The target is a DUF3788 domain-containing protein from Bacteroidota.

Target sequence: MSASIFDLKNITPNDAMLAQELGVAMDWLNQIRDFIENNYGDLSLEWKYCGQKSGWVLKIFNKKRNVLFVVPLHGSFKIAFTFGEKAFNIIMDSDVPDYIKQALLNASKYTEGRPVQLLISSNEQLPPVLELIVIKLKS

Starting binder sequence: SEEERDLYEDVLSFLSFVLSRADLEAVIEAARTGDTSGVSREALEELVEEAREFFGDNEAFRSPEAFLRFLRKFVQ

In silico complex, binder last:
């Protein structure tokens, strides 16, 4: 449903294009990038075209591990993770908001992982997202 | 292996981007059972090519058969 705003295969996005489309949401994305860099180091970013229906997606790495995917939208963005059973149990025992716990509960378990996507449209959503990153990186 | 498990998790996120929930479940079921009647070969070939572009070269992305074999390791 929510496809990347960058949909032209032959035009690889960059930070300037991203900042222009995200507006104030760029500040939220930069807080995520800064959190990973400041607490884990070895941050790297990679744009990849994810087919005509989805468009360009940003991969965010710590070292060689892909931490999360970012789908840019107009004025907002989606993030995506997949969590295994250990990470799922840690999240369910944590104080992350119920809407995140519900998204995980609604994800398919039979795939040996719970793929979840979250729309980031406000600054108040950041602390739970940073906690999810911590859990992803320790599991 | 840990590297294969990390790749599987990334592939699962990718599939959730490009497929409806129903189509994702159909692909996983084909991998689990070996019965591909719920997924067209043309759709699998397109998906594999998109995965190759997204992740780069890997044995898992050489063909629909290799892709389903890879997924089966994690969904049985």
């Amino acid at each position: 449903m929510s496809a990347s705003i960058f949909d032209l295969k032959n035009i690889t996005p960059n930070d300037a294009m991203l900042a222009q489309e995200l507006g104030v949401a760029m500040d939220w994305l930069n807080q995520i990038r800064d959190f990973i860099e400041n607490n884990y180091g070895d941050l790297s970013l990679e744009w990849k075209y994810c087919g005509q229906k989805s468009g360009w997606v940003l991969k965010i790495f710590n070292k060689k591990r892909n931490v999360l995917f970012v789908v840019p939208l107009h004025g907002s963005f989606k993030i995506a993770f997949t969590f295994g059973e250990k990470a799922f149990n840690i999240i369910m025992d944590s104080d992350v908001p119920d809407y995140i716990k519900q998204a995980l509960l609604n994800a398919s378990k039979y795939t040996e992982g719970r793929p979840v996507q979250l729309l980031i449209s406000s600054n108040e959503q950041l602390p739970p997202v940073l906690e999810l990153i911590v859990i992803k990186l320790k599991s | 292996s840990e590297e294969e498990r990390d790749l599987y998790e990334d592939v699962l996120s990718f599939l959730s981007f490009v497929l409806s929930r129903a189509d994702l479940e159909a692909v996983i079921e084909a991998a689990r059972t070996g019965d591909t009647s719920g997924v067209s070969r043309e759709a699998l070939e397109e998906l594999v090519e998109e995965a190759r572009e997204f992740f780069g070269d890997n044995e898992a992305f050489r063909s629909p058969e290799a892709f389903l074999r890879f997924l089966r390791k994690f969904v049985q």

All structures and binding outcomes here are computational predictions, and none has been measured in the lab.

## Step 1: Positions 8, 9, 14 and 54

The first step applies Y8→E, E9→D, F14→Q and F54→M to the starting binder, our initial template. The result scores far below it. In the template, Y8 lies against the target's T111 and E112, E9 forms a salt bridge with its K136, and F14 and F54 share its C50. The variant has no reliable bound structure, so there are no new contacts to compare. Removing three aromatic rings at once may be too much, but no single change can be blamed.

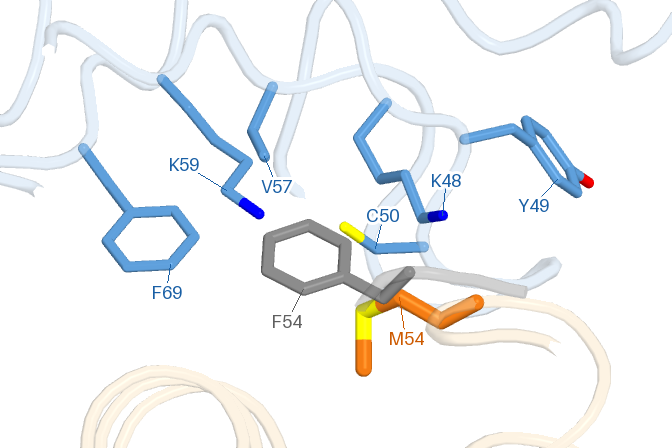
F54→M beside target residues K48, C50, V57, K59 and F69, with the old side chain in gray, the new one in orange and the target's residues in blue. Here and below, any dashes link polar atoms that lie close in one sampled model; the text follows the consensus of the predictions, so the two can differ.

## Step 2: Leucine at 54

With F54→L alone, predicted binding is much weaker. From the binder's third helix, F54 spans the target's K48, C50, V57, K59 and F69. Leucine keeps only K48 and C50, and the backbone hydrogen bond to K59 goes too. Being hydrophobic is evidently not enough here: the patch seems to suit the reach and flat face of a phenyl ring.

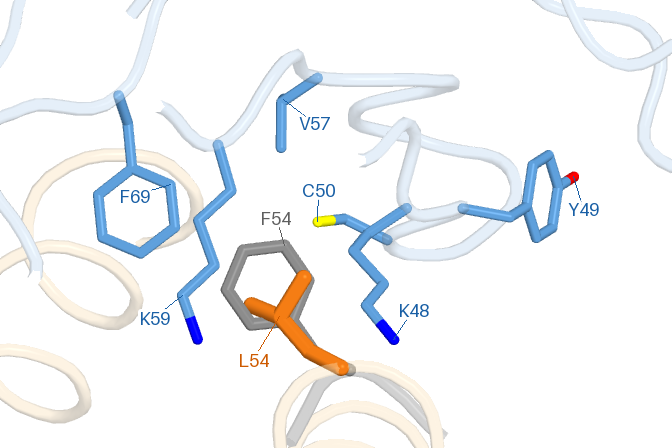
F54→L among the target's K48, C50, V57, K59 and F69.

## Step 3: Positions 8, 12, 13 and 75

Together, Y8→F, L12→E, S13→D and V75→N come out far behind in the prediction. The template's L12 nestles among the target's T82, T111, G113 and P115, while S13 hydrogen-bonds to T82. Once again the model cannot place the variant with confidence. Burying two neighboring carboxylates would be costly, a plausible explanation that this combination cannot isolate.

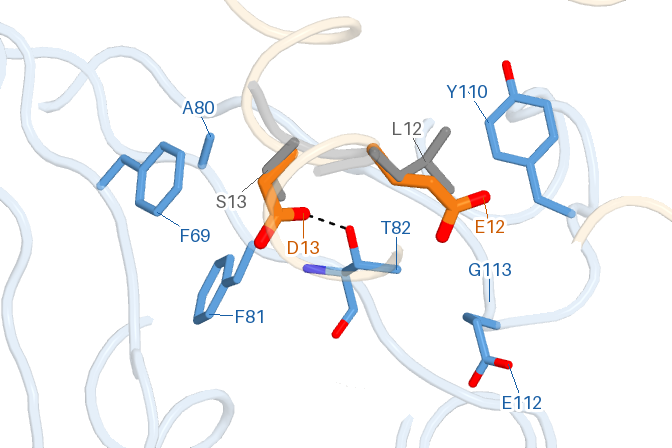
S13→D and L12→E near the target's F69, A80, T82 and G113.

## Step 4: Glutamine at 54

F54→Q is predicted to diminish binding. Glutamine stays against the target's K48 and adds hydrogen bonds to K59 and the Y49 backbone, but gives up the ring's contact with C50, V57 and F69. Those polar bonds may explain why it suffers less than leucine, though they apparently cannot replace the lost nonpolar surface.

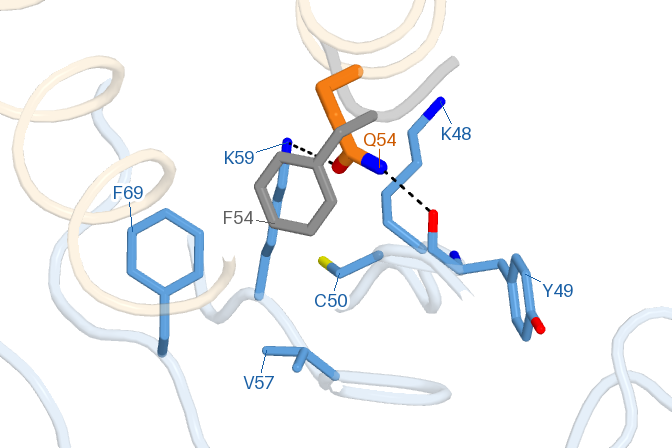
F54→Q with the target's K48, Y49, V57, K59 and F69.

## Step 5: Positions 8, 13, 21 and 53

For Y8→A, S13→N, R21→H and E53→Q, the predicted effect is strongly negative. Alanine loses the tyrosine's hold on the target's T111. Asparagine trades the serine's hydrogen bonds with target T82 for one to the A80 backbone. H21 lacks the arginine's bond to the target's N106 backbone, and Q53 cannot form the salt bridge with its K9. Any of these losses could contribute.

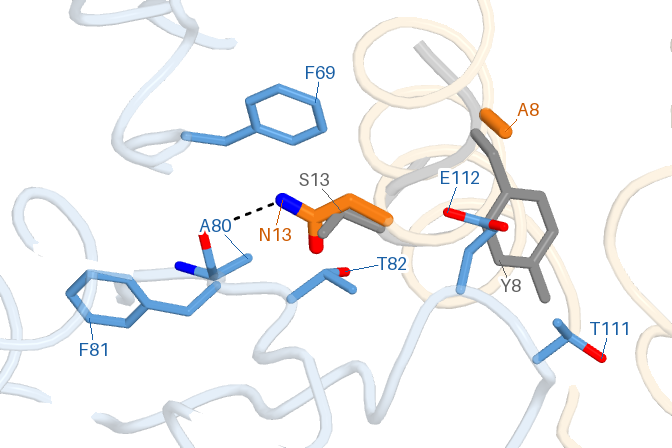
S13→N and Y8→A beside the target's F69, A80, T82, T111 and E112.

## Step 6: Positions 9, 18, 25 and 74

The combination of E9→K, V18→I, E25→N and F74→V scores below the template. Reversing the charge at position 9 switches its salt bridge from the target's K136 to E112. N25 only grazes target Y110, which E25 leaned on and hydrogen-bonded. I18 remains peripheral, and V74 settles against target E112. The binder's Y8 and L12 also loosen their hold on target T111, so the cost may be spread over several sites.

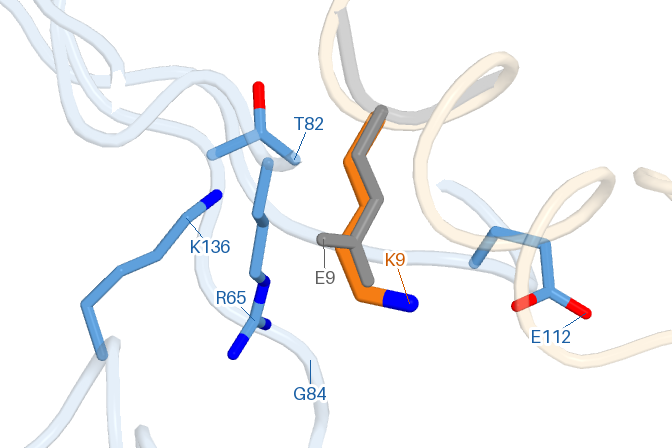
E9→K amid the target's R65, T82, E112 and K136.

## Step 7: Arginine at 8

Y8→R is predicted to diminish binding sharply. Arginine gains a salt bridge with the target's E112 but loses the tyrosine's packing and hydrogen bond at T111. One helical turn away, the binder's L12 slips off target T82, T111 and G113. The tyrosine probably helps seat the first helix against this loop, which an exposed charge pair does not seem to do.

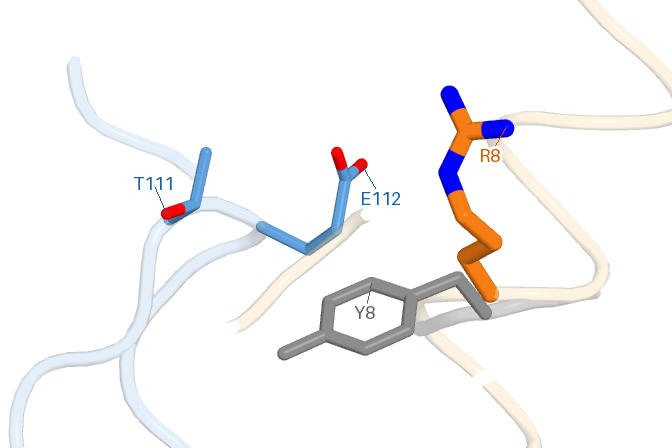
Y8→R next to the target's T111 and E112.

## Step 8: Positions 13, 16, 32 and 54

Predicted binding is far weaker with S13→T, S16→L, R32→Y and F54→W. Threonine keeps a hydrogen bond to the target's T82 side chain but not its backbone. Leucine trades hydrogen bonds with target Q117 for packing along P115 to Q117, and Y32 lets go of target Y110. Tryptophan still covers the target's C50, V57 and F69 but leaves K48 and K59. The bigger ring brings no evident rescue, though its own effect is unknown.

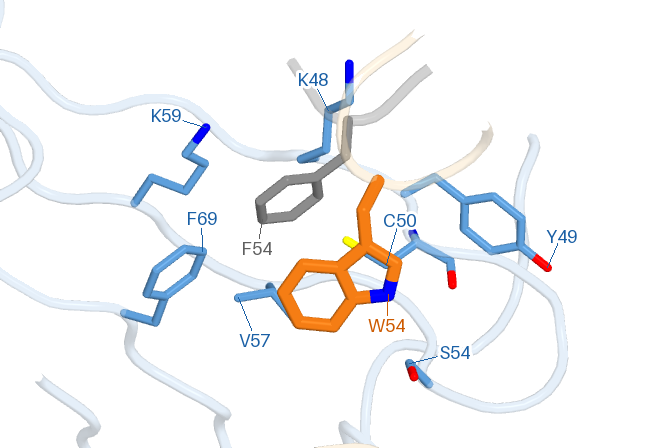
F54→W with the target's K48, C50, S54, V57, K59 and F69.

## Step 9: Glutamate at 18

On its own, V18→E comes out behind in the prediction. The valine, at the end of the first helix, hardly meets the target. Glutamate lies against the target's C50 and makes hydrogen bonds with K53 and S54. Elsewhere, however, binder F54 loses target V57 and binder R32 loses its bond to target Y110. In this template, the local gain may come at the expense of the wider fit.

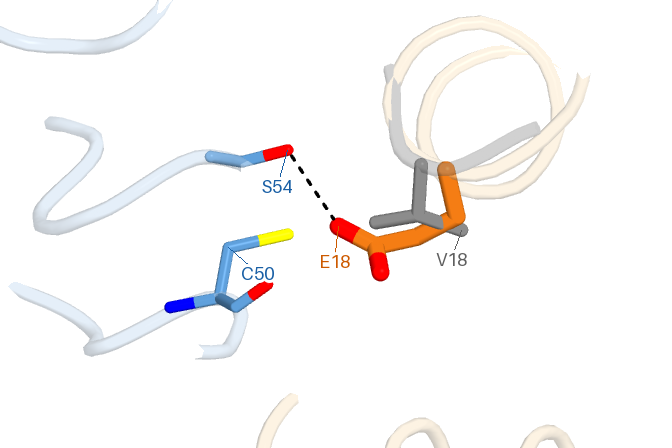
V18→E beside the target's C50 and S54.

## Step 10: Glutamine at 12

The single change L12→Q scores well below the template. Glutamine still touches the target's T82 and P115 and hydrogen-bonds to T111, but it no longer fits snugly against T111 and G113. The binder's Y8 also loses its bond to that threonine's backbone. The size of the drop suggests that this niche prefers a nonpolar side chain, even with a hydrogen bond on offer.

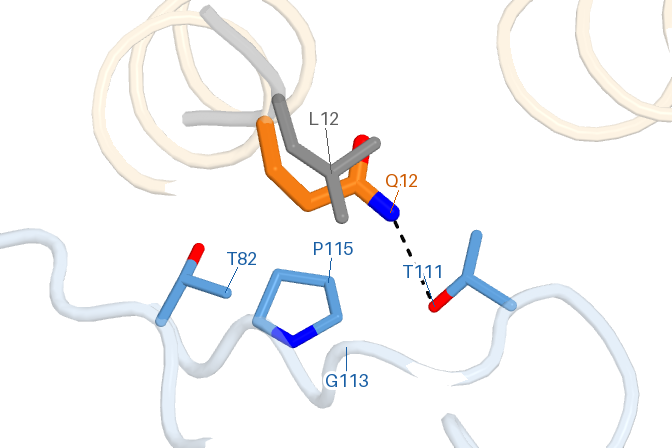
L12→Q among the target's T82, T111, G113 and P115.

## Step 11: Tyrosine at 6

D6→Y is predicted to boost binding, and this variant becomes the template. Near the start of the first helix, the aspartate only brushes the target's R65, whereas tyrosine rests against it. An aromatic face suits arginine's flat, charged group and its hydrocarbon stem. That pairing may outweigh a few contacts lost further along the helix, including the one between binder F17 and target V71.

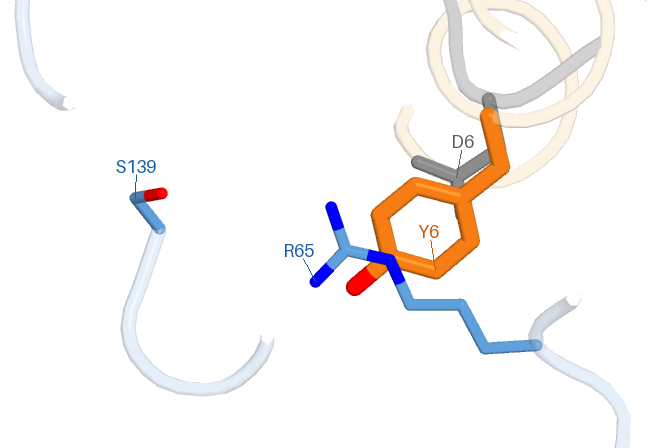
D6→Y near the target's R65 and S139.

## Step 12: Leucine at 17

F17→L scores above the template and is carried forward. Phenylalanine lies across the target's C50, V57, F69, A80 and Q117. Leucine gives up C50, V57 and a backbone bond to S54, keeps the rest and picks up V71. The binder's S16 regains a backbone bond to target Q117, and its F55 now meets target F69. The smaller side chain may let the helix sit more comfortably on the target's strands.

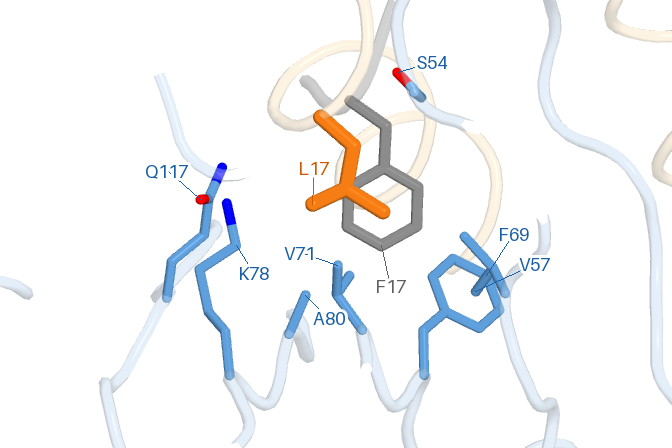
F17→L with the target's V57, F69, V71, A80 and Q117.

## Step 13: Positions 9, 16, 18 and 25

With E9→Q, S16→A, V18→E and E25→H, predicted binding is stronger, and all four enter the template. Q9 exchanges salt bridges with the target's R65 and K136 for a hydrogen bond to its E112 backbone. A16 drops a side-chain bond to target Q117 but stays against P115. E18 reaches the target's C50, G51 and S54, while H25 lies against and hydrogen-bonds to its Y110, where E25 had lost steady contact. The binder's Y8 also recovers its grip on target T111.

The credit belongs to the group. V18→E was unfavorable alone in step 9, so either it works in this new setting or the other changes cover its cost.

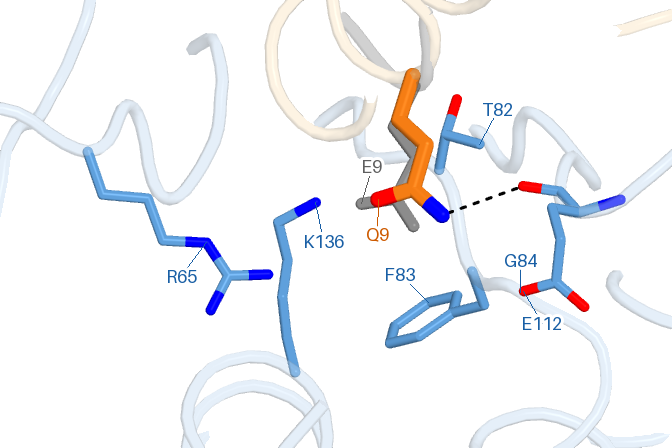
E9→Q amid the target's R65, T82, E112 and K136.

## Step 14: Positions 6, 9, 12 and 28

The predicted effect of Y6→S, Q9→N, L12→Y and I28→F is large and negative. Serine abandons the target's R65, and the shorter asparagine loses the bond to its E112 backbone. Y12 and F28 both touch target T111, while the binder's Y8 shifts to different hydrogen bonds on that loop. Losing the tyrosine from step 11 probably hurts, and the two new rings may add crowding.

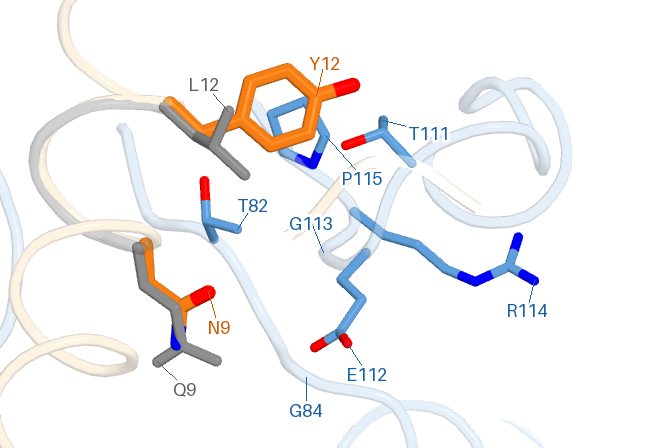
L12→Y and Q9→N by the target's T82, T111, E112, G113 and P115.

## Step 15: Valine at 28

I28→V leaves predicted binding essentially unchanged, and the template keeps isoleucine. From the second helix, either branched side chain rests on the target's Y110. Isoleucine's extra carbon appears to add little.

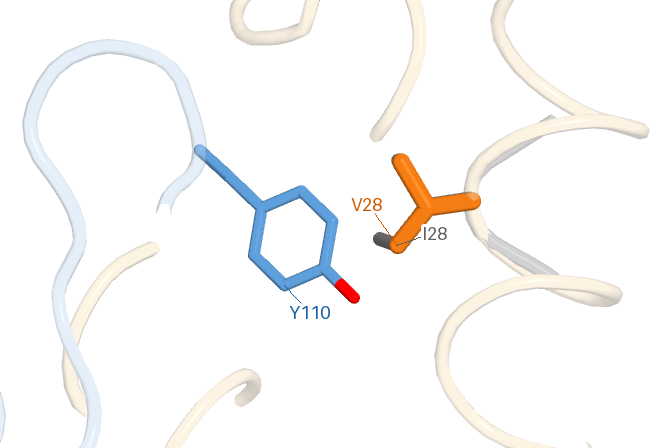
I28→V against the target's Y110.

## Step 16: Positions 9, 16, 20 and 21

A variant carrying Q9→L, A16→K, S20→M and R21→K comes out behind in the prediction. Leucine stays on the target's T82 but cannot hydrogen-bond to E112. K16 bonds to the target's P115 backbone, while the backbone link to Q117 disappears. M20 remains at the fringe, and K21 lacks the arginine's bond to target N106. These lost polar links, along with binder Y8 leaving target T111, could account for the decline.

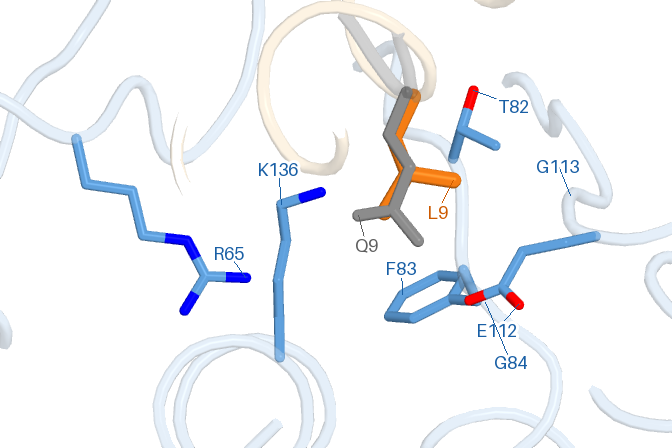
Q9→L near the target's R65, T82, E112 and K136.

## Step 17: Phenylalanine at 12

L12→F scores below the template. The ring keeps the target's T82 and G113 but loses Y110 and P115. Nearby, the binder's Y8 and Q9 lose their hydrogen bonds to the backbone of target T111 and E112. Phenylalanine is nonpolar like leucine, so shape is the likely problem: the bulkier ring may nudge the loop away from the helix.

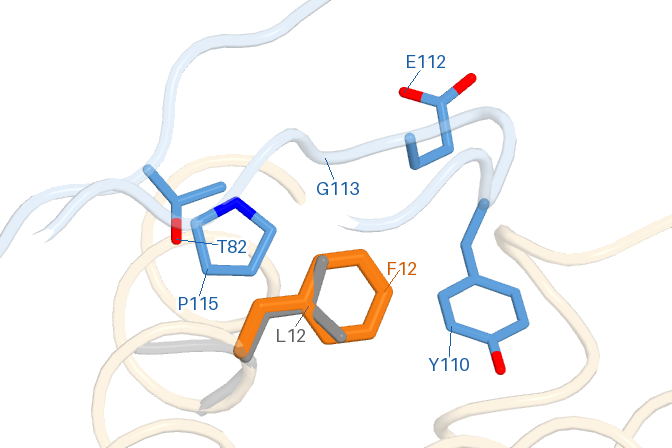
L12→F among the target's T82, Y110, E112, G113 and P115.

## Step 18: Positions 10, 28, 53 and 74

Predicted binding is much weaker after D10→Y, I28→W, E53→Q and F74→N. Where D10 touches only the target's N66, tyrosine also reaches K59, F61 and F69. W28 stays on target Y110. Q53 reduces the salt bridge with target K9 to a hydrogen bond, and N74 loses a backbone bond to target T111. These contacts do not clearly explain so large a fall, but the tyrosine's broader footprint is not enough to prevent it.

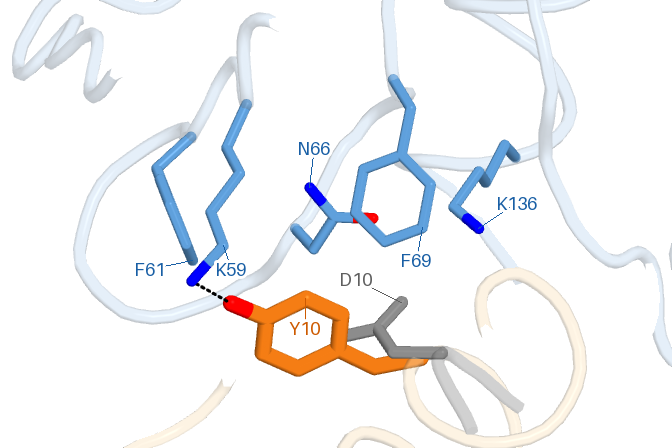
D10→Y with the target's K59, F61, N66 and F69.

## Step 19: Histidine at 74

F74→H scores about level with the template and is not adopted. In the fourth helix, F74 meets the target's T111 through a backbone hydrogen bond, and histidine makes only glancing contact there. Neither the ring nor that bond seems to matter much.

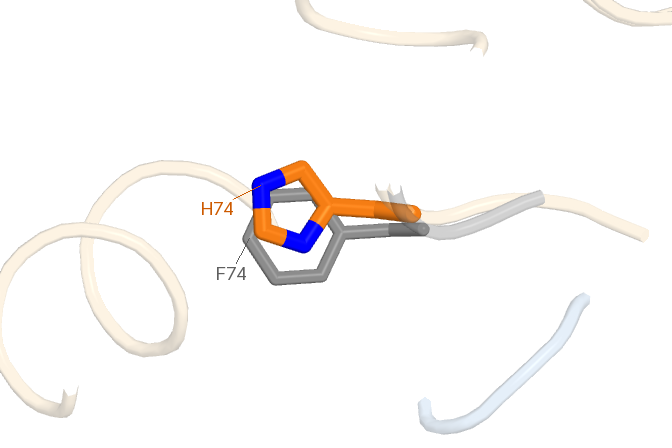
F74→H, with no target residue near enough to be drawn.

## The final design

The best design is the template from step 13, which carries D6→Y, E9→Q, S16→A, F17→L, V18→E and E25→H. It scores far above the starting binder, with a confidently modelled interface.

Final binder sequence: SEEERYLYQDVLSFLALELSRADLHAVIEAARTGDTSGVSREALEELVEEAREFFGDNEAFRSPEAFLRFLRKFVQ

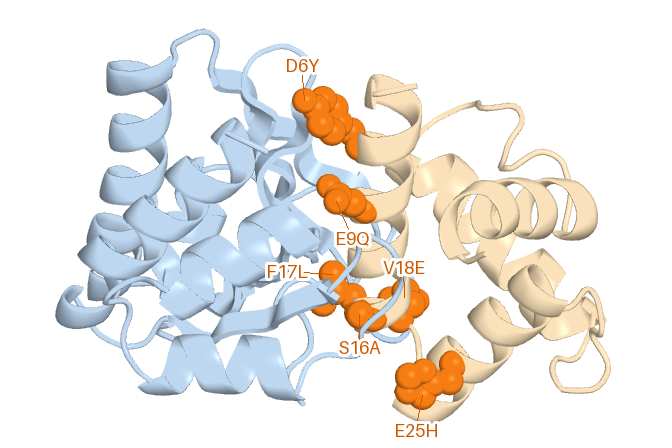
The final complex, with the target in pale blue, the binder in pale orange and the side chains that differ from the start as orange spheres.

## What this target wants

The predictions favor a binder whose first helix carries most of the interface, with side chains matched in shape to each site. They favor tyrosine at 6 against the target's R65, tyrosine at 8 against its T111 and E112, leucine at 12 between its T82 and P115, and leucine at 17 over its V71 and A80. From the third helix, phenylalanine at 54 is the preferred cover for the patch around the target's C50, V57 and F69.

Polar links surround these anchors: binder S13 to target T82, R21 to N106, and E53 to K9. They were only ever changed in combinations, so their individual worth is uncertain. Likewise, the binder's Q9, A16, E18 and H25 are favored only as a set. There is some freedom at 28, which accepts valine, and at 74, which accepts histidine.

The predictions argue against arginine at 8, a polar or aromatic residue at 12, and leucine or glutamine at 54. They also discourage adding a hydrogen bond or salt bridge at the expense of a well-fitted nonpolar contact.